Client: An arginine on a loop, beside a patch of leucines and valines, marks this site on adenylate kinase from Giardia intestinalis.

The target sequence is: MRIVHFLGVPGAGKSTVIGRFCQEYPLCASLYIGQIVREEIQRQTPLGQEMQLMLAQGNVLSGDAVIPILQQEIAHHEATGTAVLFVDGFPRSDDQARAYLLHFGSPTLTLCLSASDEVIAERLMTRQQSTTLRLDDTKDIIQRRIEKAREHVQPGLDVYIEHNCKVEIIDSSGYLDEVCSSVLKMLHKHKVL

The starting minibinder is: SEFDELMDRMLAAMREVNPELRSMTDEEIFEKYEYLFEAYFPGPDEAESDRLFSEFFEKKRRQ

The predicted pose of the binder on its target:
Amino acid sequence: MRIVHFLGVPGAGKSTVIGRFCQEYPLCASLYIGQIVREEIQRQTPLGQEMQLMLAQGNVLSGDAVIPILQQEIAHHEATGTAVLFVDGFPRSDDQARAYLLHFGSPTLTLCLSASDEVIAERLMTRQQSTTLRLDDTKDIIQRRIEKAREHVQPGLDVYIEHNCKVEIIDSSGYLDEVCSSVLKMLHKHKVL
Amino acid sequence: SEFDELMDRMLAAMREVNPELRSMTDEEIFEKYEYLFEAYFPGPDEAESDRLFSEFFEKKRRQ
């Protein structure tokens, strides 16, 4: 099974791009770490209680807290015949990235969707006007959200670069079809598809 | 909803761990820790996630 880590801040287009590939390629699947974390907390499993405490303290999850989730999900997808697994929402820190490398080795490919803060802010403001009720959000608040999100994406990406993992930065400023074409090119280049 | 219950549980846990948050509104706590809430609480659909957060806080403002 080939494993792709899909990085980028909110508004970069990750979920839409992953959704298109999973819809077009039946042997592609997505793994959203945040959903599993939420389910563990909601069920109040021992792992979920540990995660809840870490988050309640204002911390991202440690690598050691997330590794059991990854082990379980990777094993499941291998057993069910998934050819490509897109991992979304991981890594969110250098500690998480180091833990991944220790337990699994390098991902097959890491893709980082990148756009200017201005483009991302425009996408987030447009989304909020059409789909959300947070109309009191200002451009300055959205800008701080983008900066905070970058602070949590970049350290993990840097760990993968330091360890000579395969990393491609993809400009996501364009139209969705253009972004998907760029992603597809990289998936072929690296023998993922 | 399950999302609202999870949000309430996390906000309560944050106030329990850090008493300084007890003088803050739910929205103020969310803004302070938004990267955690957005990272782990919604699903992969960013538009639906934004809607869920917005609806949660609109209900809180009406109270």

Consultant: Every structure and change in binding here is computed, and none is measured.

Client: After mutating the binder's phenylalanine 41 to lysine and arginine 61 to leucine, how well does it bind?

Consultant: Probably far less well. Loop residue 41 loses its backbone hydrogen bond to target Arg38, while Leu61 makes no lasting contact. The binder shifts, and its Tyr40 leaves target Val37 and Leu61. Lysine may be unwelcome beside a positive arginine.

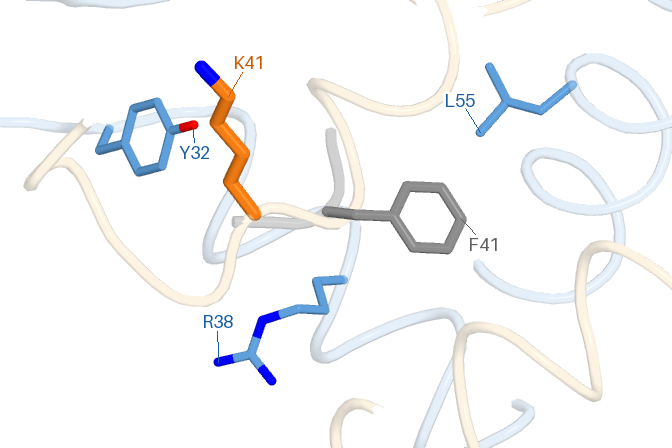
Phenylalanine 41 to lysine, with the old side chain gray, the new orange, and target Tyr32, Arg38 and Leu55 blue. Throughout, dashed lines are the polar contacts of just the one model drawn; the text counts only contacts that most of the models share.

Client: What do arginine 9 to phenylalanine and leucine 36 to threonine do to the complex?

Consultant: They are predicted to weaken it. In the first helix, Phe9 keeps arginine's contacts with target Gln44 and Gln52. In the second, Thr36 hydrogen-bonds to the backbone of target Gly58 but gives up Asn59 and Val60. Either mutation could be responsible.

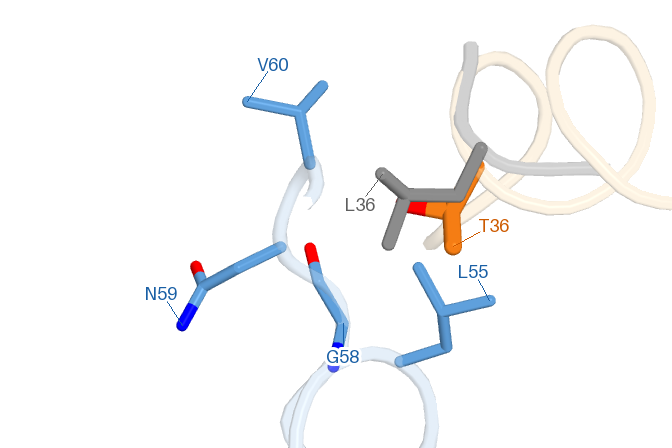
Leucine 36 to threonine, with target Leu55, Gly58, Asn59 and Val60.

Client: Is glutamate 2 to glutamine with arginine 9 to phenylalanine predicted to improve on the best design so far?

Consultant: No, it is a step backward. Residue 2 only grazes target Gln42 either way, while Phe9 keeps target Gln52 but loses Gln44. Phe9 appears in both weakened designs, suggesting that a ring suits these polar glutamines poorly.

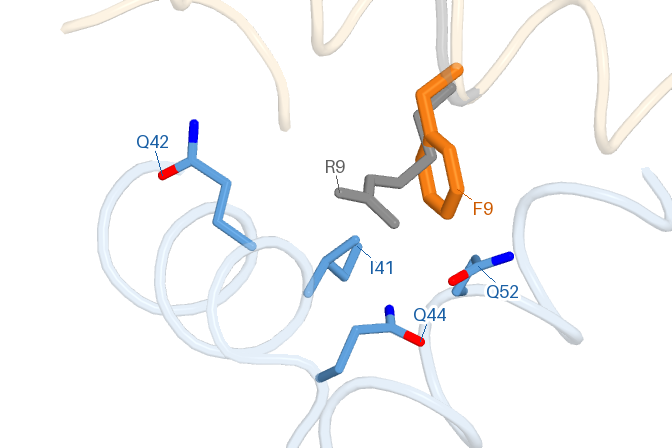
Arginine 9 to phenylalanine, with target Ile41, Gln42, Gln44 and Gln52.

Client: Predict the outcome of arginine 9 to valine and proline 42 to glutamate.

Consultant: Complex formation is predicted to be about unaffected. Val9 hardly reaches target Gln52, while loop residue 42 keeps its backbone hydrogen bond to target Arg38 and adds one to Tyr32. Arginine may be dispensable, or the effects may cancel.

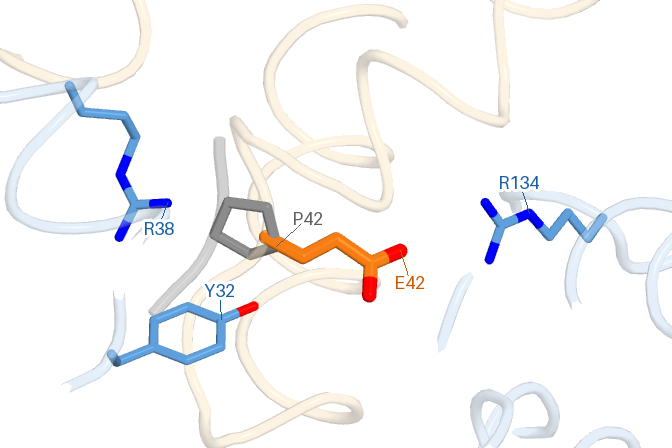
Proline 42 to glutamate, with target Tyr32, Arg38 and Arg134.

Client: How does it bind after methionine 14 to leucine and phenylalanine 41 to tyrosine?

Consultant: Probably less well. Leu14, in the first helix, still rests against target Ala56. Tyr41 meets target Ile41 but loses the backbone bond to Arg38, as lysine does, which may be part of the cost.

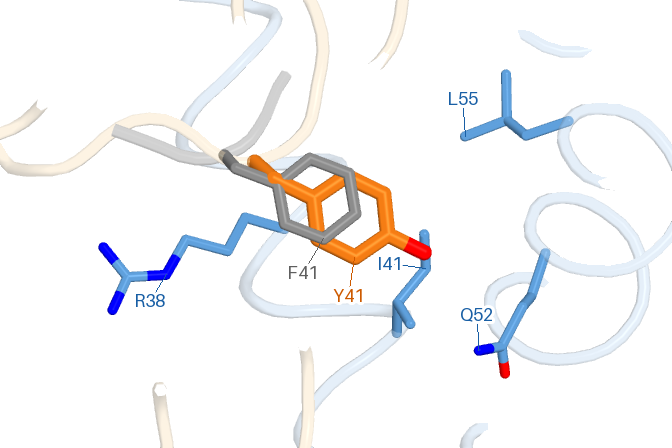
Phenylalanine 41 to tyrosine, with target Arg38, Ile41, Gln52 and Leu55.

Client: What do tyrosine 33 to isoleucine and phenylalanine 53 to glutamate do?

Consultant: They greatly weaken the modelled complex. Ile33 loses tyrosine's contact with target Gly58. Residue 53, in the third helix, has no persistent target contact either way, so contacts explain little. Losing these aromatics might unsettle the binder's own fold.

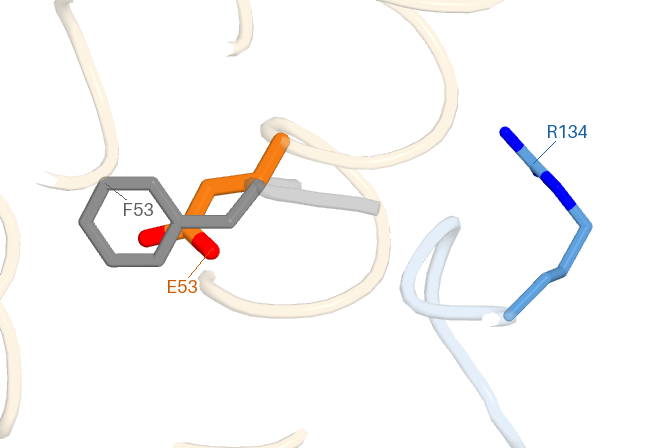
Phenylalanine 53 to glutamate, with target Arg134.

Client: Is valine 17 to glutamine with leucine 36 to tyrosine a predicted improvement?

Consultant: No, a large step backward. Gln17, ending the first helix, adds contact with target Leu53 and a hydrogen bond to Gln57. Tyr36 bonds to the backbone of target Gly58 but leaves Leu55. The larger side chains may fit poorly despite their new bonds.

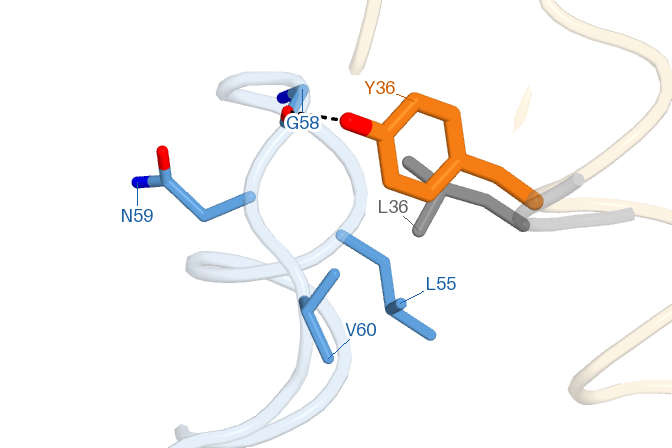
Leucine 36 to tyrosine, with target Leu55, Gly58, Asn59 and Val60.

Client: What is your prediction for tyrosine 35 to histidine and alanine 39 to phenylalanine?

Consultant: Complex formation is expected to be strongly disfavoured. Tyr35 lies against target Val60, Lys148 and His152 and bonds to the Gly58 backbone, whereas histidine retains only His152. Phe39 still meets target Arg92, but binder Tyr40 no longer does, perhaps crowded out.

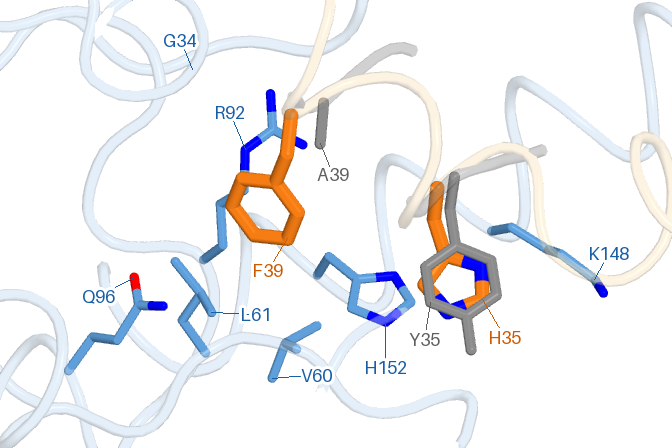
Alanine 39 to phenylalanine and tyrosine 35 to histidine, with target residues including Val60, Arg92, Lys148 and His152.

Client: How well does it bind with leucine 6 to phenylalanine and glutamate 27 to tyrosine?

Consultant: Probably about as well as before. In the first helix, Phe6 keeps leucine's contacts with target Arg38 and Ile41 and adds Gln42, so another hydrophobe seems acceptable. Residue 27 goes from no contact to brushing target Leu133 and Arg134.

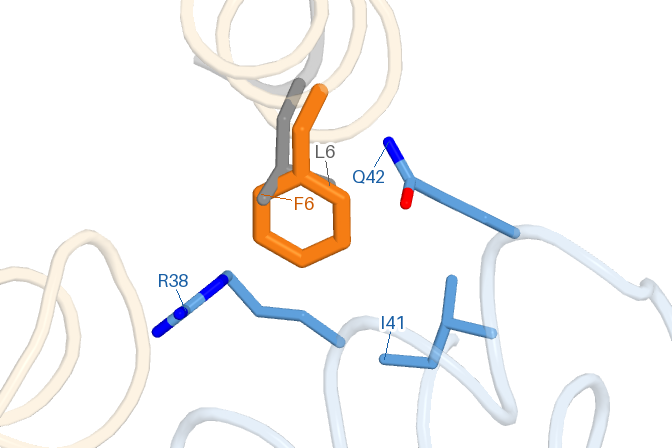
Leucine 6 to phenylalanine, with target Arg38, Ile41 and Gln42.

Client: What happens to the complex with leucine 6 to lysine and alanine 47 to leucine?

Consultant: It is predicted to weaken sharply. Lys6 abandons target Ile41 and brings positive charge close to Arg38, a plausible repulsion. Leu47 makes fuller contact with target Arg127 than alanine does, but its separate effect is unknown.

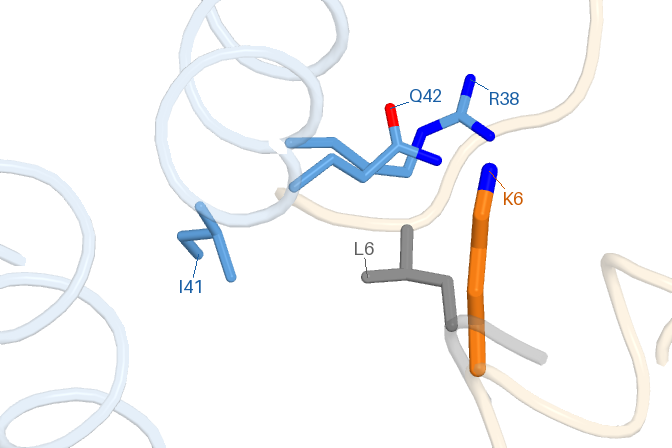
Leucine 6 to lysine, with target Arg38, Ile41 and Gln42.

Client: Do methionine 14 to alanine and tyrosine 40 to glutamine improve the prediction?

Consultant: No, it is much worse. Tyr40, in the second helix, nestles among target Val37, Leu55, Leu61 and Arg92, while glutamine only skims this largely hydrophobic pocket. Ala14 scarcely reaches target Ala56. Both mutations probably leave gaps.

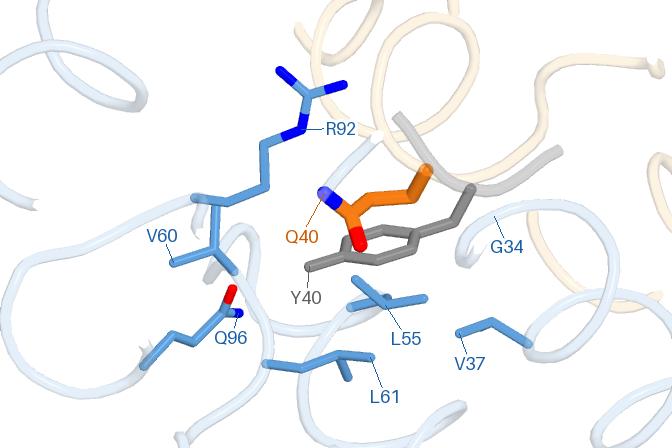
Tyrosine 40 to glutamine, with target residues including Val37, Leu55, Leu61 and Arg92.

Client: Predict the effect of leucine 36 to valine and glutamate 55 to glutamine.

Consultant: Complex formation should be roughly unchanged. Val36 keeps target Leu55 and Gly58 but loses Asn59 and Val60, and binder residue 55 stays clear of the target. Threonine loses the same contacts, so its design more likely suffers from polarity or the accompanying Phe9.

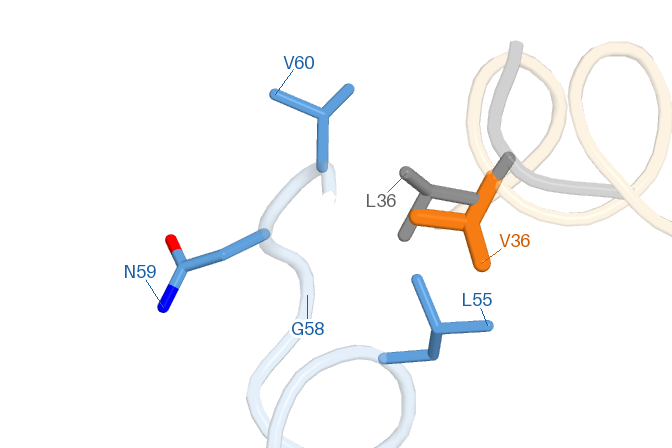
Leucine 36 to valine, with target Leu55, Gly58, Asn59 and Val60.

Client: After methionine 14 to tyrosine and valine 17 to alanine, how well does it bind?

Consultant: Probably better, making this the best design so far, and both mutations carry forward. Tyr14 keeps target Ala56, adds Leu55 and hydrogen-bonds to that leucine's backbone. Ala17 keeps target Ala56 but releases Gln57, and may make room for the ring. Elsewhere, binder Asn18 bonds to the backbone of target Ala56, and binder Tyr35 switches its bond from target Gly58 to Arg92.

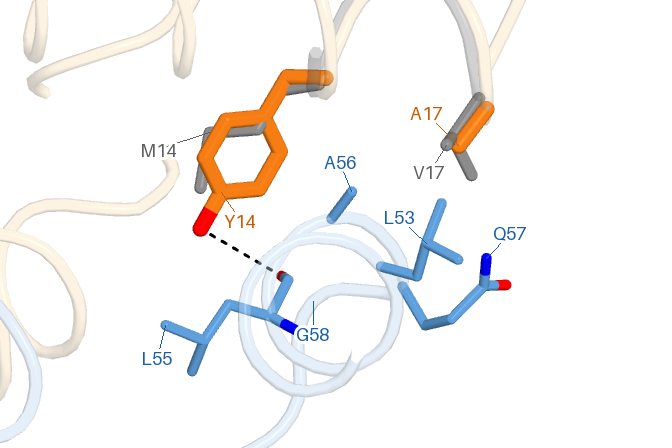
Methionine 14 to tyrosine and valine 17 to alanine, with target residues including Leu55, Ala56 and Gln57.

Client: What do leucine 6 to tyrosine and arginine 51 to glutamate do to that complex?

Consultant: They weaken it in the prediction. Tyr6 keeps target Arg38 and Ile41 but drops Gln42, and residue 51 only grazes target Thr131 either way. Binder Phe3 and Tyr40 lose interactions with target Arg38. Since phenylalanine seems tolerated at 6 in the starting design, the hydroxyl or the charge reversal may be responsible.

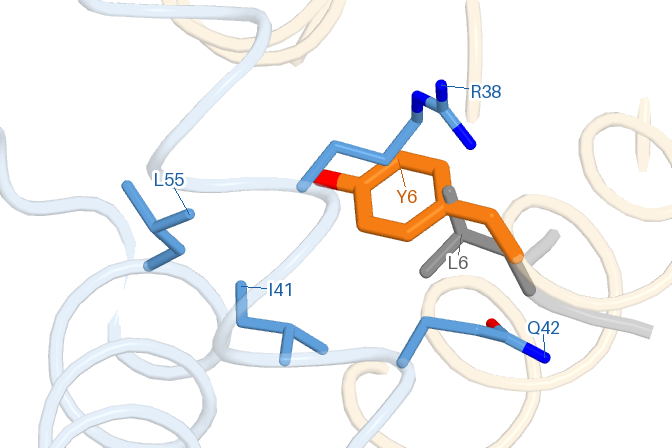
Leucine 6 to tyrosine, with target Arg38, Ile41, Gln42 and Leu55.

Client: Is glutamate 38 to tyrosine with aspartate 45 to asparagine predicted to beat the best design so far?

Consultant: Yes, it is an improvement, and both carry forward. Residue 38, in the second helix, trades salt bridges with target Arg134 and Arg145 for light contact with Tyr32 and Arg145. Loop residue 45, previously out of contact, now brushes target Ser15 and Tyr32. Each removes a negative charge, but the contacts don't explain the gain.

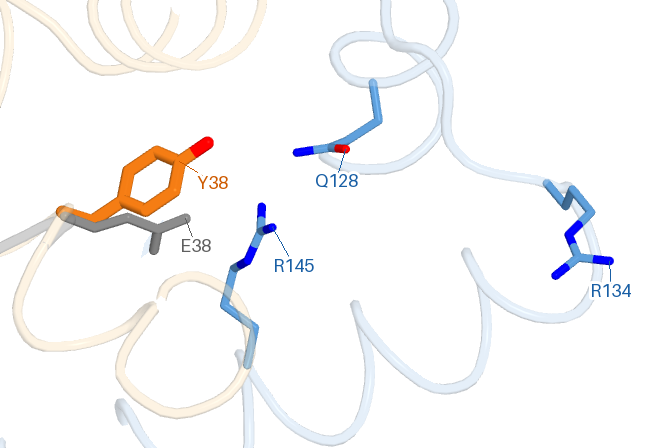
Glutamate 38 to tyrosine, with target Gln128, Arg134 and Arg145.

Client: What do you predict for phenylalanine 3 to methionine and arginine 9 to tyrosine?

Consultant: Complex formation is expected to be disfavoured. Met3 touches target Arg38 as phenylalanine does. Tyr9 hydrogen-bonds to target Gln44 and Gln52, yet binder Leu6 loses target Ile41. A ring at 9 again accompanies a decline, so shape may matter more than polarity.

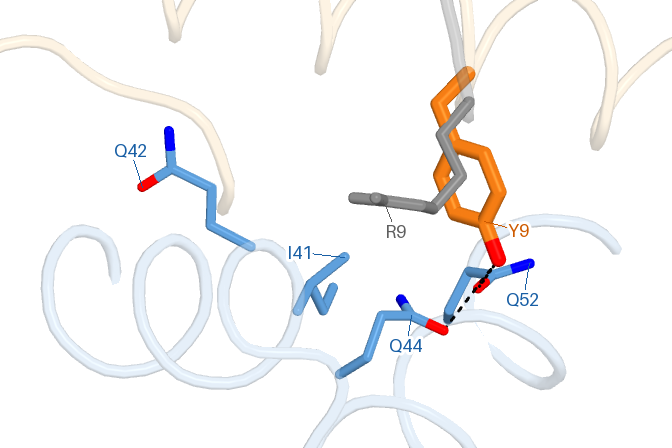
Arginine 9 to tyrosine, with target Ile41, Gln42, Gln44 and Gln52.

Client: And how does it bind after alanine 17 to leucine and tyrosine 40 to methionine?

Consultant: Probably far less well. Leu17 keeps target Ala56 and adds Leu53. Met40 touches only target Ile41 and Leu55, losing the rest of the pocket and tyrosine's hydrogen bonds to Gln96 and the backbones of Arg38 and Leu61. Hydrophobicity alone seems insufficient at 40, though bulk at 17 may also hurt.

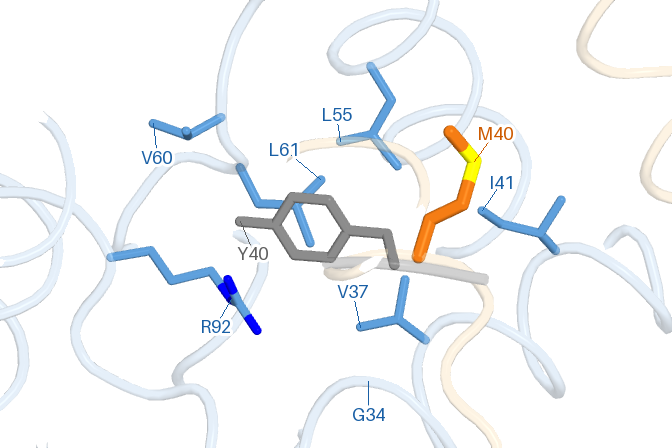
Tyrosine 40 to methionine, with target residues including Val37, Ile41, Leu55, Leu61 and Arg92.

Client: Which design is best overall?

Consultant: The one combining methionine 14 to tyrosine, valine 17 to alanine, glutamate 38 to tyrosine and aspartate 45 to asparagine. It is predicted to bind far better than the start, with a confidently modelled interface.

Its sequence is: SEFDELMDRMLAAYREANPELRSMTDEEIFEKYEYLFYAYFPGPNEAESDRLFSEFFEKKRRQ

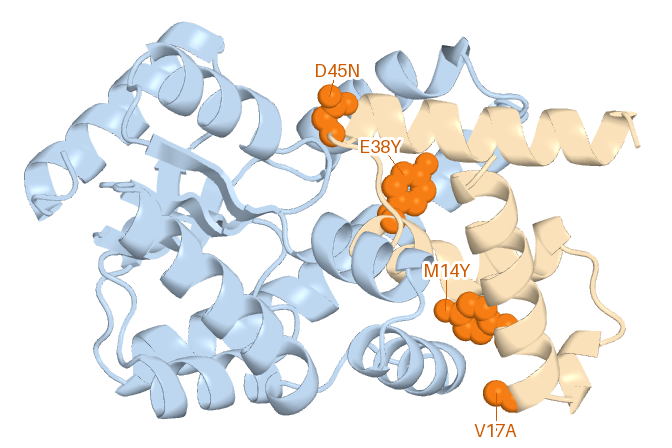
The final complex, with the target pale blue, the binder pale orange and the changed side chains as orange spheres.

Client: What does this target want from a binder?

Consultant: Mutations come in pairs, so each preference is an inference. The predictions favor tyrosine at binder position 40, filling the pocket of target Val37, Leu55, Leu61 and Arg92, with Tyr35, Ala39 and Phe41 nearby. They favor Tyr14 with a small residue at 17 against target Leu55 and Ala56, leucine or phenylalanine at 6, and leucine or valine at 36. Tyr38 and Asn45 are favored together, while binder Glu34, Glu46 and Asp50 maintain salt bridges with target Arg145 and Arg127.

The predictions argue against lysine near target Arg38, rings at binder position 9, larger residues at 17, and losing Tyr33 and Phe53 together. Above all, they favor keeping aromatics that already fit over adding hydrogen bonds that disturb the packing.